A glutamate on an exposed strand is the landmark of this site, offering a binder both a charged side chain and a backbone to pair with. It belongs to an SH3-like domain-containing protein from Candidatus Paracaedibacteraceae bacterium 'Lake Konstanz'.

Target sequence: MGGHIDAAQPVQAKTAFKGSGLPIPRFVMTKANKVNLRAGPGNNYPTRVVYNRKNIPLMVVAEFDFWRKVKDVDGQEGWIHKTLLSTTTVVWVKTEMASLISDPTSTDAVVLKAEKGVEGEFLKDIKGKYAKIRINNQKGWMLTDDVWGVIPE

Starting minibinder, 90 residues: QRREDQDIILRLALRSAFRLARDNPDDDYRSATAPFERNGTSYIAFVQIAPDDNDDNYIIISIELFRRDENGELILVRTKKVRVPRSSLQ

All structures and binding outcomes here are computed predictions, not measurements.

That glutamate is target Glu115. At the start, Leu76 in binder strand 4 pairs its backbone with target Lys113 and Glu115, while binder Glu73 and Arg67 form salt bridges to those residues, respectively. Nearby, binder Glu64 and Gln48 hydrogen-bond to a target loop at Asn136 and Asn137. All mutations are in the binder, and each design is made from and compared with the parent, the best design so far.

## Design 1

Strand 4 receives p.Glu73Asp, p.Val77Leu and p.Lys81Glu. In the parent, Glu73 pairs with target Lys113, Val77 rests against target Glu115, and Lys81 grazes the target's asparagine loop.

The design ranks far worse. It has no reliably predicted pose, so there are no new contacts to read. A shorter acid may struggle to reach the lysine, but any of the mutations could be responsible.

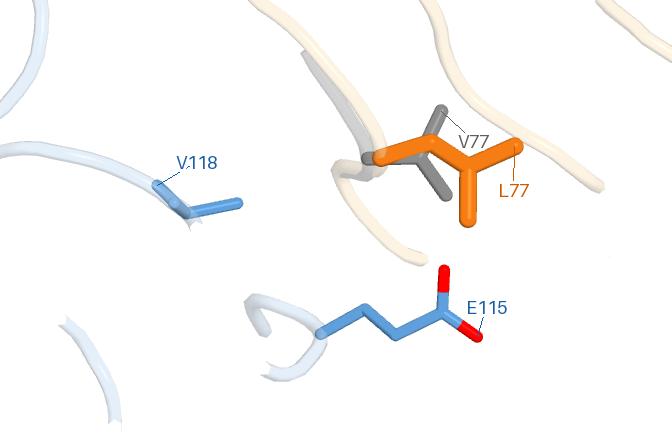
Binder p.Val77Leu, with the old side chain in gray, the new one in orange, and target Glu115 and Val118 in blue. In every panel, a dashed line is a polar contact in that particular model; a bond that most other predictions lack is treated as absent in the text.

## Design 2

Here p.Gln48Asn, p.Arg67His and p.Ile75Trp alter strands 2, 3 and 4. Gln48 hydrogen-bonds to target Asn137, Arg67 pairs with target Glu115, and Ile75 lies against target Met97 and Lys113.

This combination ranks far worse, and its placement on the target is uncertain. Shortened polar side chains and a bulky indole are all plausible causes.

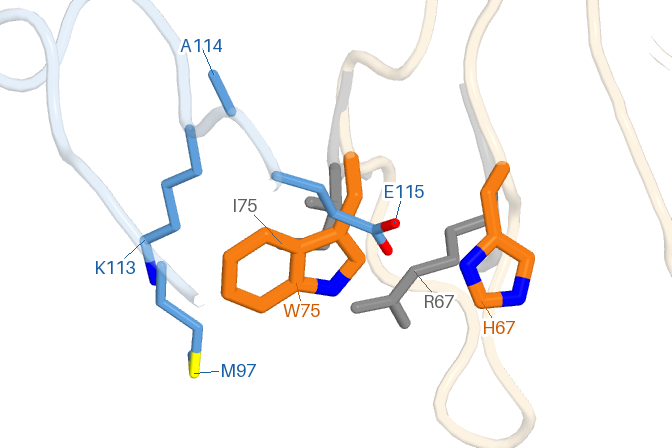
Binder p.Ile75Trp and p.Arg67His beside target Met97, Lys113, Ala114 and Glu115.

## Design 3

The lone mutation p.Leu74Thr changes a strand 4 residue that only brushes target Lys113.

It ranks worse, with no dependable pose. So light a contact does not explain the result, though leucine may help hold the binder's own strand in position.

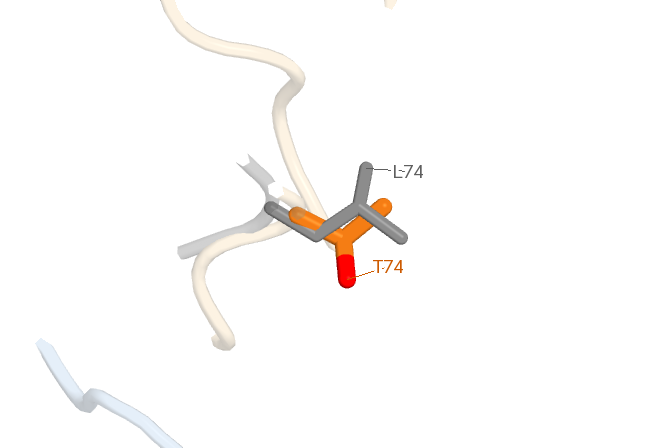
Binder p.Leu74Thr, with no target residue close enough to draw.

## Design 4

In strand 2, p.Phe46Asn replaces an aromatic residue that has no consistent contact with the target.

The result ranks far better and becomes the parent. Asn46 makes no consistent contact either, but binder Lys81 gains a hydrogen bond to target Asn137, and binder Leu76 loses its packing against target Val118. The benefit seems indirect: a small amide may let the sheet settle beside the polar target loop more easily than a phenyl ring does.

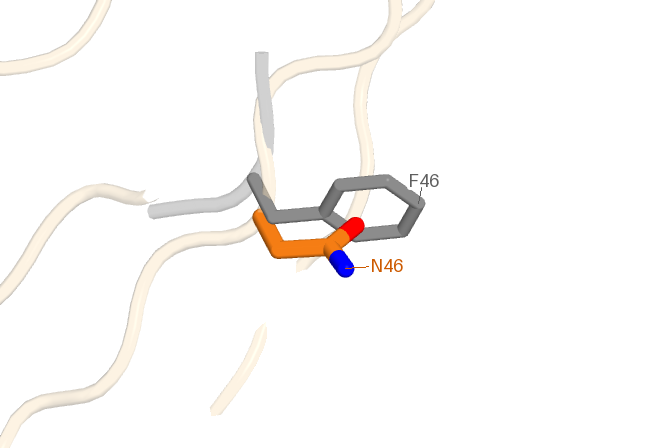
Binder p.Phe46Asn, with no target residue within drawing distance.

## Design 5

This design combines p.Glu4Ala in helix 1, p.Ala34Leu in strand 1 and p.Glu64Leu in strand 3. Only Glu64 engages the target, hydrogen-bonding to its Asn136 and Gln138 and leaning on the former.

It ranks better, and all three mutations carry forward. Leu64 still lies against target Asn136, while Ala4 and Leu34 stay off the interface. Binder Ile63 gains a backbone hydrogen bond to target Asn136, binder Leu76 picks up target Val118 and Ile135, and the bond from binder Lys81 disappears. Leucine may cover the loop without the cost of burying a charge, although its effect is not isolated.

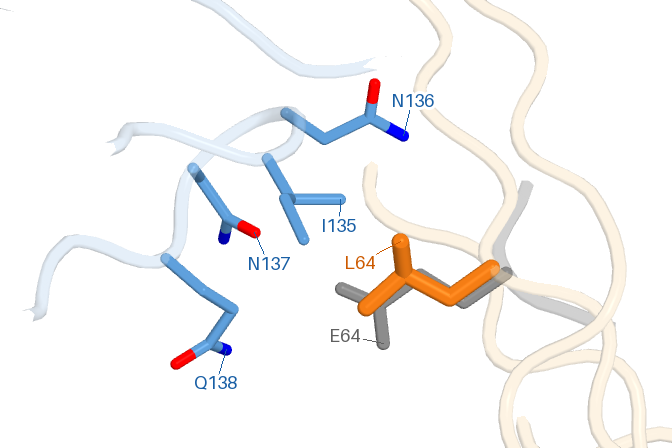
Binder p.Glu64Leu beside target Ile135, Asn136, Asn137 and Gln138.

## Design 6

The strand 3 mutation p.Asp69Met removes an acid with no lasting target contact.

The ranking is essentially unchanged, so the parent stays. Methionine finds no partner either, suggesting that this position matters little to the interface.

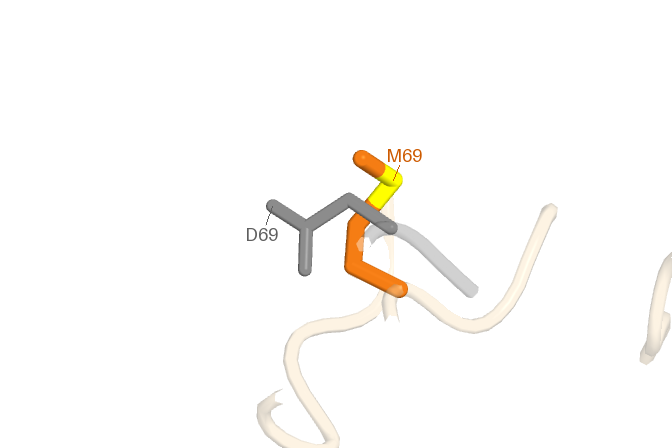
Binder p.Asp69Met, with no target residue near enough to show.

## Design 7

Next come p.Arg11Ala in helix 1, p.Asp28Glu in a loop and p.Ser62Asp in strand 3. Arg11 and Asp28 are off the interface, while Ser62 sits against target Asn136.

The design ranks about level with the parent and is not kept. Asp62 adds a hydrogen bond to target Asn136, binder Thr79 also meets that residue, and the other new side chains remain uninvolved. The cost of stripping water from a carboxylate may cancel the bond's value.

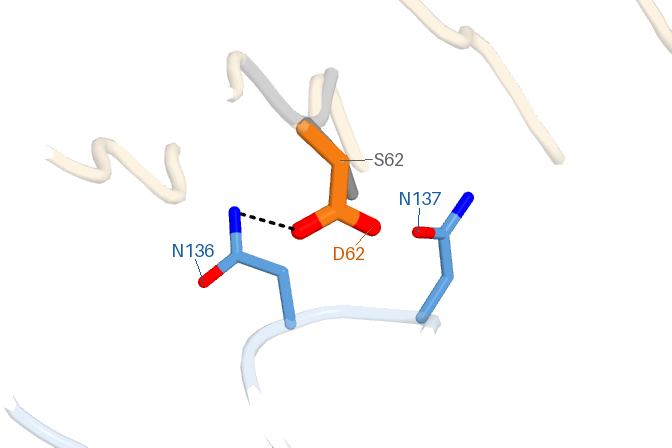
Binder p.Ser62Asp near target Asn136 and Asn137.

## Design 8

Now p.Ser62Asp appears alone, replacing the serine that rests on target Asn136.

Again it ranks about the same, and the parent stands. The same hydrogen bond and binder Thr79 contact appear, so the companion mutations in design 7 were probably not hiding a benefit.

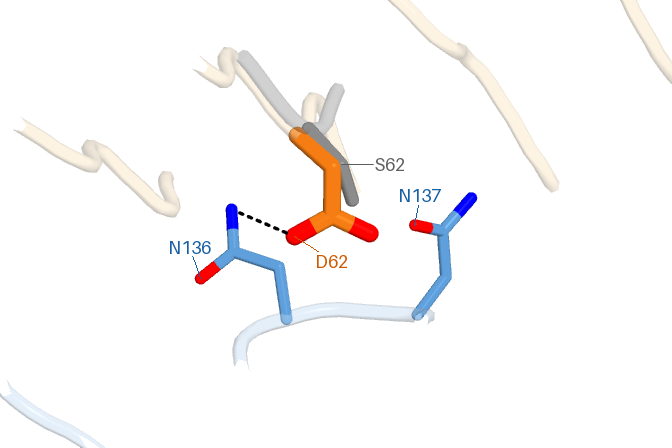
Binder p.Ser62Asp with target Asn136 and Asn137.

## Design 9

Strand 3 takes p.Leu64Tyr and p.Phe66Leu, and strand 4 takes p.Lys81Leu. Leu64 presses against target Asn136, which Lys81 grazes, and Phe66 lightly touches target Leu112.

Together they rank worse. Tyr64 keeps the contact with target Asn136, Leu66 brushes that residue, and Leu81 brushes target Glu119. Hydrogen bonds appear from binder Asn46 to target Asn136 and from binder Thr79 to the backbone of target Glu119, but the backbone bond from binder Ile63 is lost. The larger tyrosine may shift how the loop sits on the sheet.

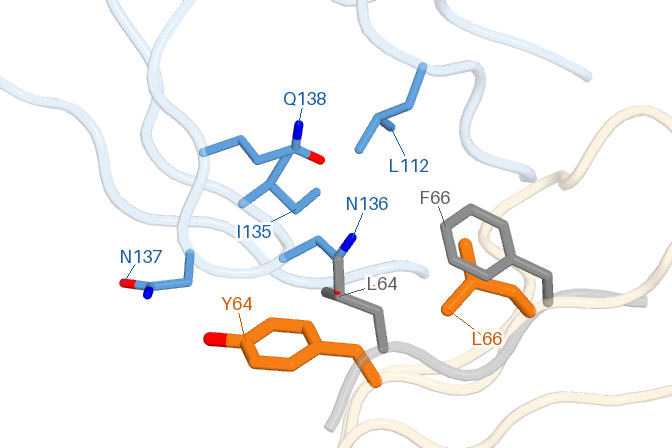
Binder p.Leu64Tyr and p.Phe66Leu with target Leu112 and Ile135 through Gln138.

## Design 10

The mutations p.Leu76Met, p.Arg78Glu and p.Lys80Arg all lie in strand 4. Besides pairing its backbone, Leu76 contacts target Leu112, Ala114, Val118 and Ile135. Arg78 skims target Val118, and Lys80 has a backbone hydrogen bond to target Asn136.

This one ranks far worse. Met76 keeps the pairing and all the packing except target Leu112, and Glu78 still skims target Val118. Arg80 loses contact, however, and binder Gln48 and Ile63 lose their bonds to the asparagine loop. Release of that loop is a plausible cause, though it cannot be traced to one mutation.

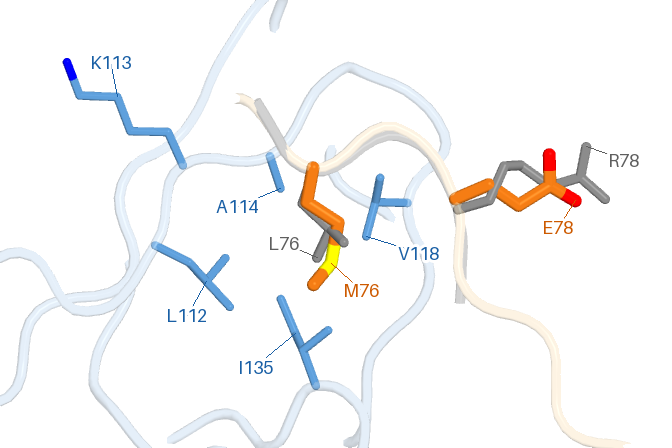
Binder p.Leu76Met and p.Arg78Glu with target Leu112, Lys113, Ala114, Val118 and Ile135.

## Design 11

Here p.Arg2Gln in helix 1 joins p.Glu73Val and p.Leu74Gln in strand 4. Arg2 has no regular target partner in this parent, Glu73 forms the salt bridge to target Lys113, and Leu74 grazes that lysine.

The set ranks worse. Val73 and Gln74 only brush the lysine, Gln2 stays clear, and binder Lys81 settles against target Asn136. The missing salt bridge is a likely contributor, but design 3 shows that replacing Leu74 can hurt by itself.

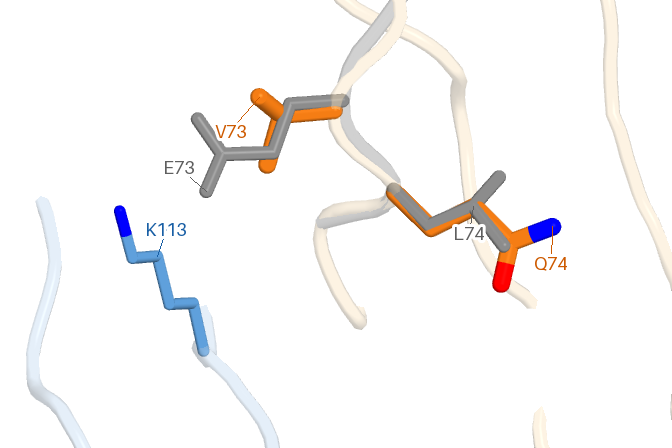
Binder p.Glu73Val and p.Leu74Gln beside target Lys113.

## Design 12

This design carries p.Arg3His, p.Arg67His and p.Lys81Asn. Arg3 in helix 1 is off the interface, Arg67 pairs with target Glu115, and Lys81 just reaches target Asn136.

It ranks worse than the parent. His67 makes only glancing contact with the glutamate, while His3 and Asn81 behave like their predecessors and binder Thr79 gains contact with target Asn136. Histidine is shorter than arginine and mostly neutral, so the lost salt bridge is the simplest explanation.

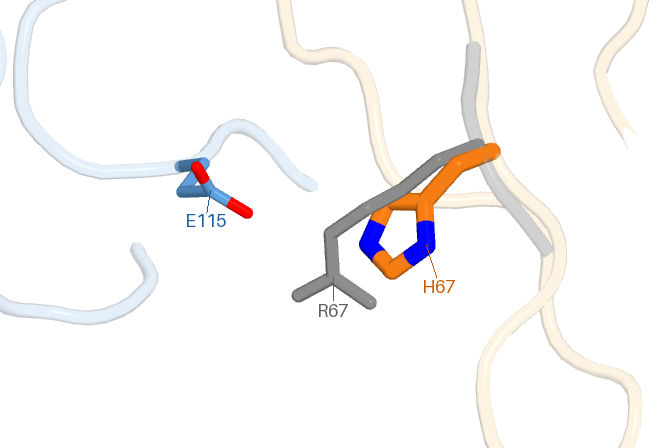
Binder p.Arg67His beside target Glu115.

## Design 13

Strand 4 now receives p.Glu73Lys, p.Val77Leu and p.Lys81Glu. The old residues respectively pair with target Lys113, rest on target Glu115 and graze target Asn136.

The outcome is a far worse ranking. Lys73 has no stable contact, while Leu77 and Glu81 keep the old partners. Binder Gln48 and Ile63 lose their loop bonds, and binder Leu76 parts from target Ile135. Replacing the target lysine's partner with a like charge probably hurts, but the other mutations also occur in design 1 and remain suspects.

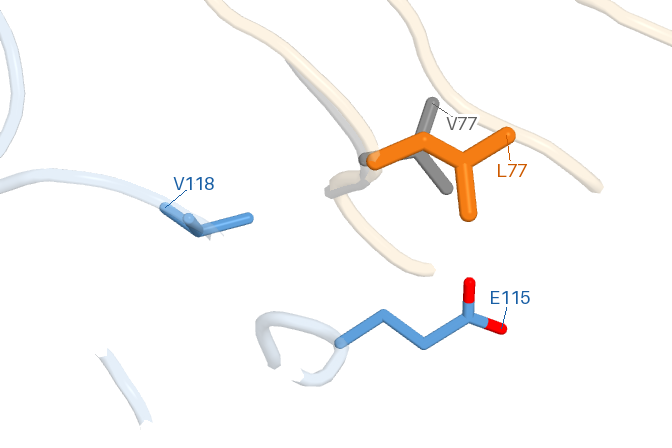
Binder p.Val77Leu near target Glu115 and Val118.

## Design 14

The mutations are p.Ala13Val in helix 1, p.Pro35Ser in strand 1 and p.Leu76Ala in strand 4. Only Leu76 is at the interface, covering target Leu112, Ala114, Val118 and Ile135.

The ranking hardly moves, and the parent is retained. Ala76 keeps the backbone pairing but packs only against target Ala114, and binder Gln48 and Ile63 lose their loop bonds. Val13 and Ser35 stay out of contact. The backbone at position 76 appears to matter more than its hydrophobic bulk.

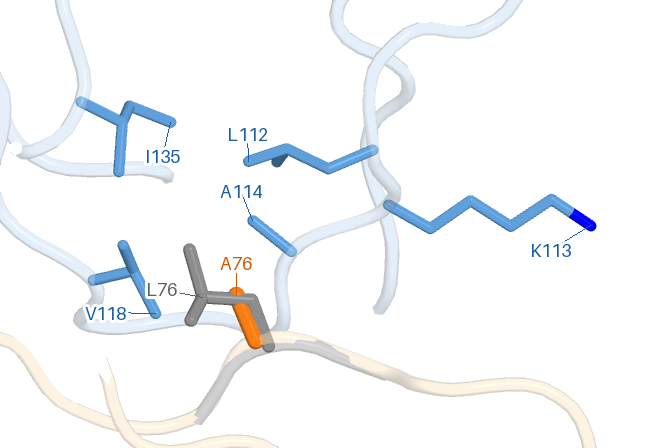
Binder p.Leu76Ala with target Leu112, Lys113, Ala114, Val118 and Ile135.

## Design 15

This design combines p.Gln6Glu, p.Ser62Asp and p.Leu76Gly. Gln6 in helix 1 has no regular target contact, Ser62 rests on target Asn136, and Leu76 covers the hydrophobic patch around target Ala114.

It ranks better and becomes the parent. Gly76 retains only the backbone pairing. Asp62 holds target Asn136 through backbone and side-chain hydrogen bonds, and binder Asn46 now bonds to target Asn136 and Asn137. Binder Gln48 trades its bond to target Asn137 for packing, and the backbone bond from binder Ile63 goes. Glu6 lies near the like charge of target Glu115, which is unlikely to help directly.

Since Asp62 alone made no difference, the gain seems to need its companions. Perhaps removing the leucine lets the sheet sit more snugly against the loop.

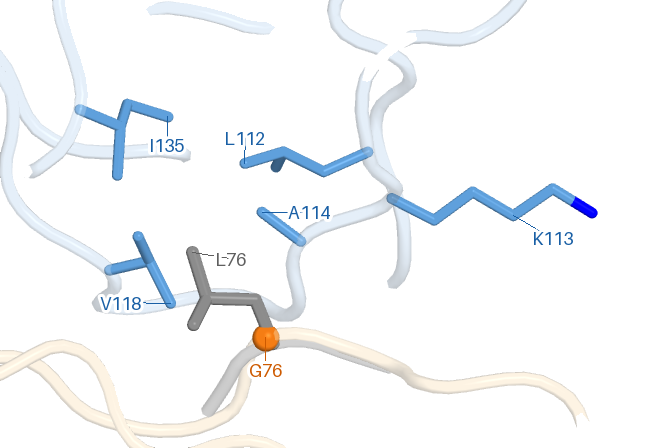
Binder p.Leu76Gly with target Leu112, Lys113, Ala114, Val118 and Ile135.

## Design 16

The reversions p.Asn46Phe and p.Gly76Leu come with p.Val77Leu. Asn46 bonds to the target's loop asparagines, Gly76 pairs with the target strand, and Val77 lies against target Glu115.

The design ranks far worse. Leu76 keeps the pairing and regains target Leu112, Ala114 and Val118, and Leu77 still meets the glutamate. Phe46 has no lasting contact, though, binder Asp62 loses its hydrogen bonds, and binder Gln48 leaves target Asn137. Hydrophobic packing apparently cannot replace the polar network. Design 4 points toward Phe46, but every design containing Leu77 also ranks far worse.

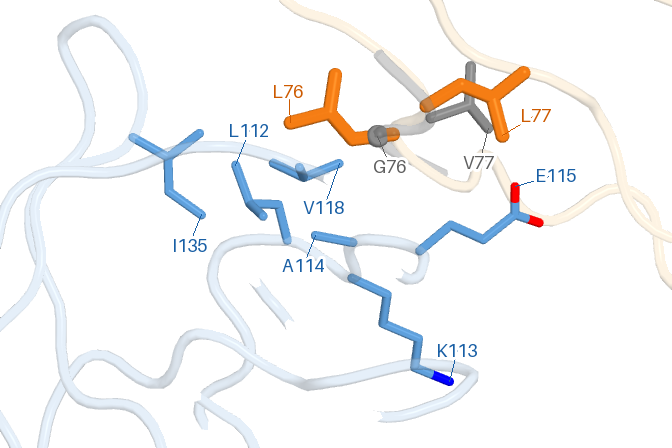
Binder p.Gly76Leu and p.Val77Leu with target Leu112 through Glu115, Val118 and Ile135.

## What the predictions favor

The best overall is design 15: QRRADEDIILRLALRSAFRLARDNPDDDYRSATLPFERNGTSYIANVQIAPDDNDDNYIIIDILLFRRDENGELIGVRTKKVRVPRSSLQ

It ranks far better than the start and has a confidently predicted interface. It carries p.Glu4Ala, p.Gln6Glu, p.Ala34Leu, p.Phe46Asn, p.Ser62Asp, p.Glu64Leu and p.Leu76Gly.

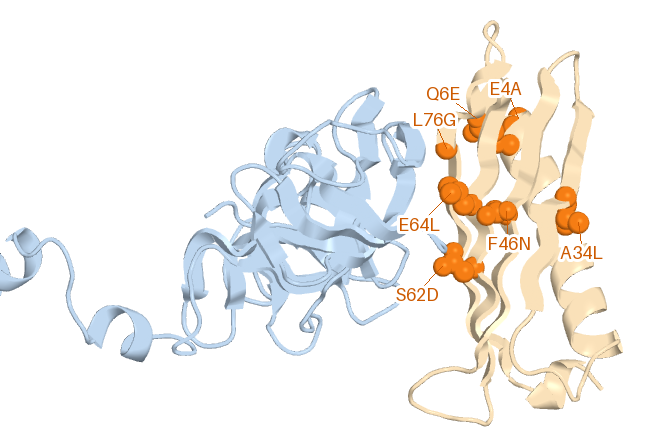
The final complex, with the target in pale blue, the binder in pale orange and side chains that differ from the start as orange spheres.

Along the target strand, the predictions favor backbone pairing from binder position 76 to target Lys113 and Glu115, flanked by long, complementary charges at binder Glu73 and Arg67. In the final model, binder Arg2 also pairs with the glutamate, and binder Thr79 bonds to the backbone of target Glu119. Position 76 can be as small as glycine, with branched binder Ile75 and Val77 supplying packing on either side.

At target Asn136 and Asn137, they favor compact polar partners, binder Asn46 and Asp62, supported by packing from binder Gln48 and Leu64. Only p.Phe46Asn is shown to improve the ranking by itself, and the other retained mutations arrive in groups.

On the binder, the predictions argue against phenylalanine at 46, replacing Leu74, and shortening, neutralizing or reversing the salt-bridge partners. Extra bulk at 64, 75 or 77 and acids at 78 or 81 also look unfavorable, although that evidence comes only from combined mutations.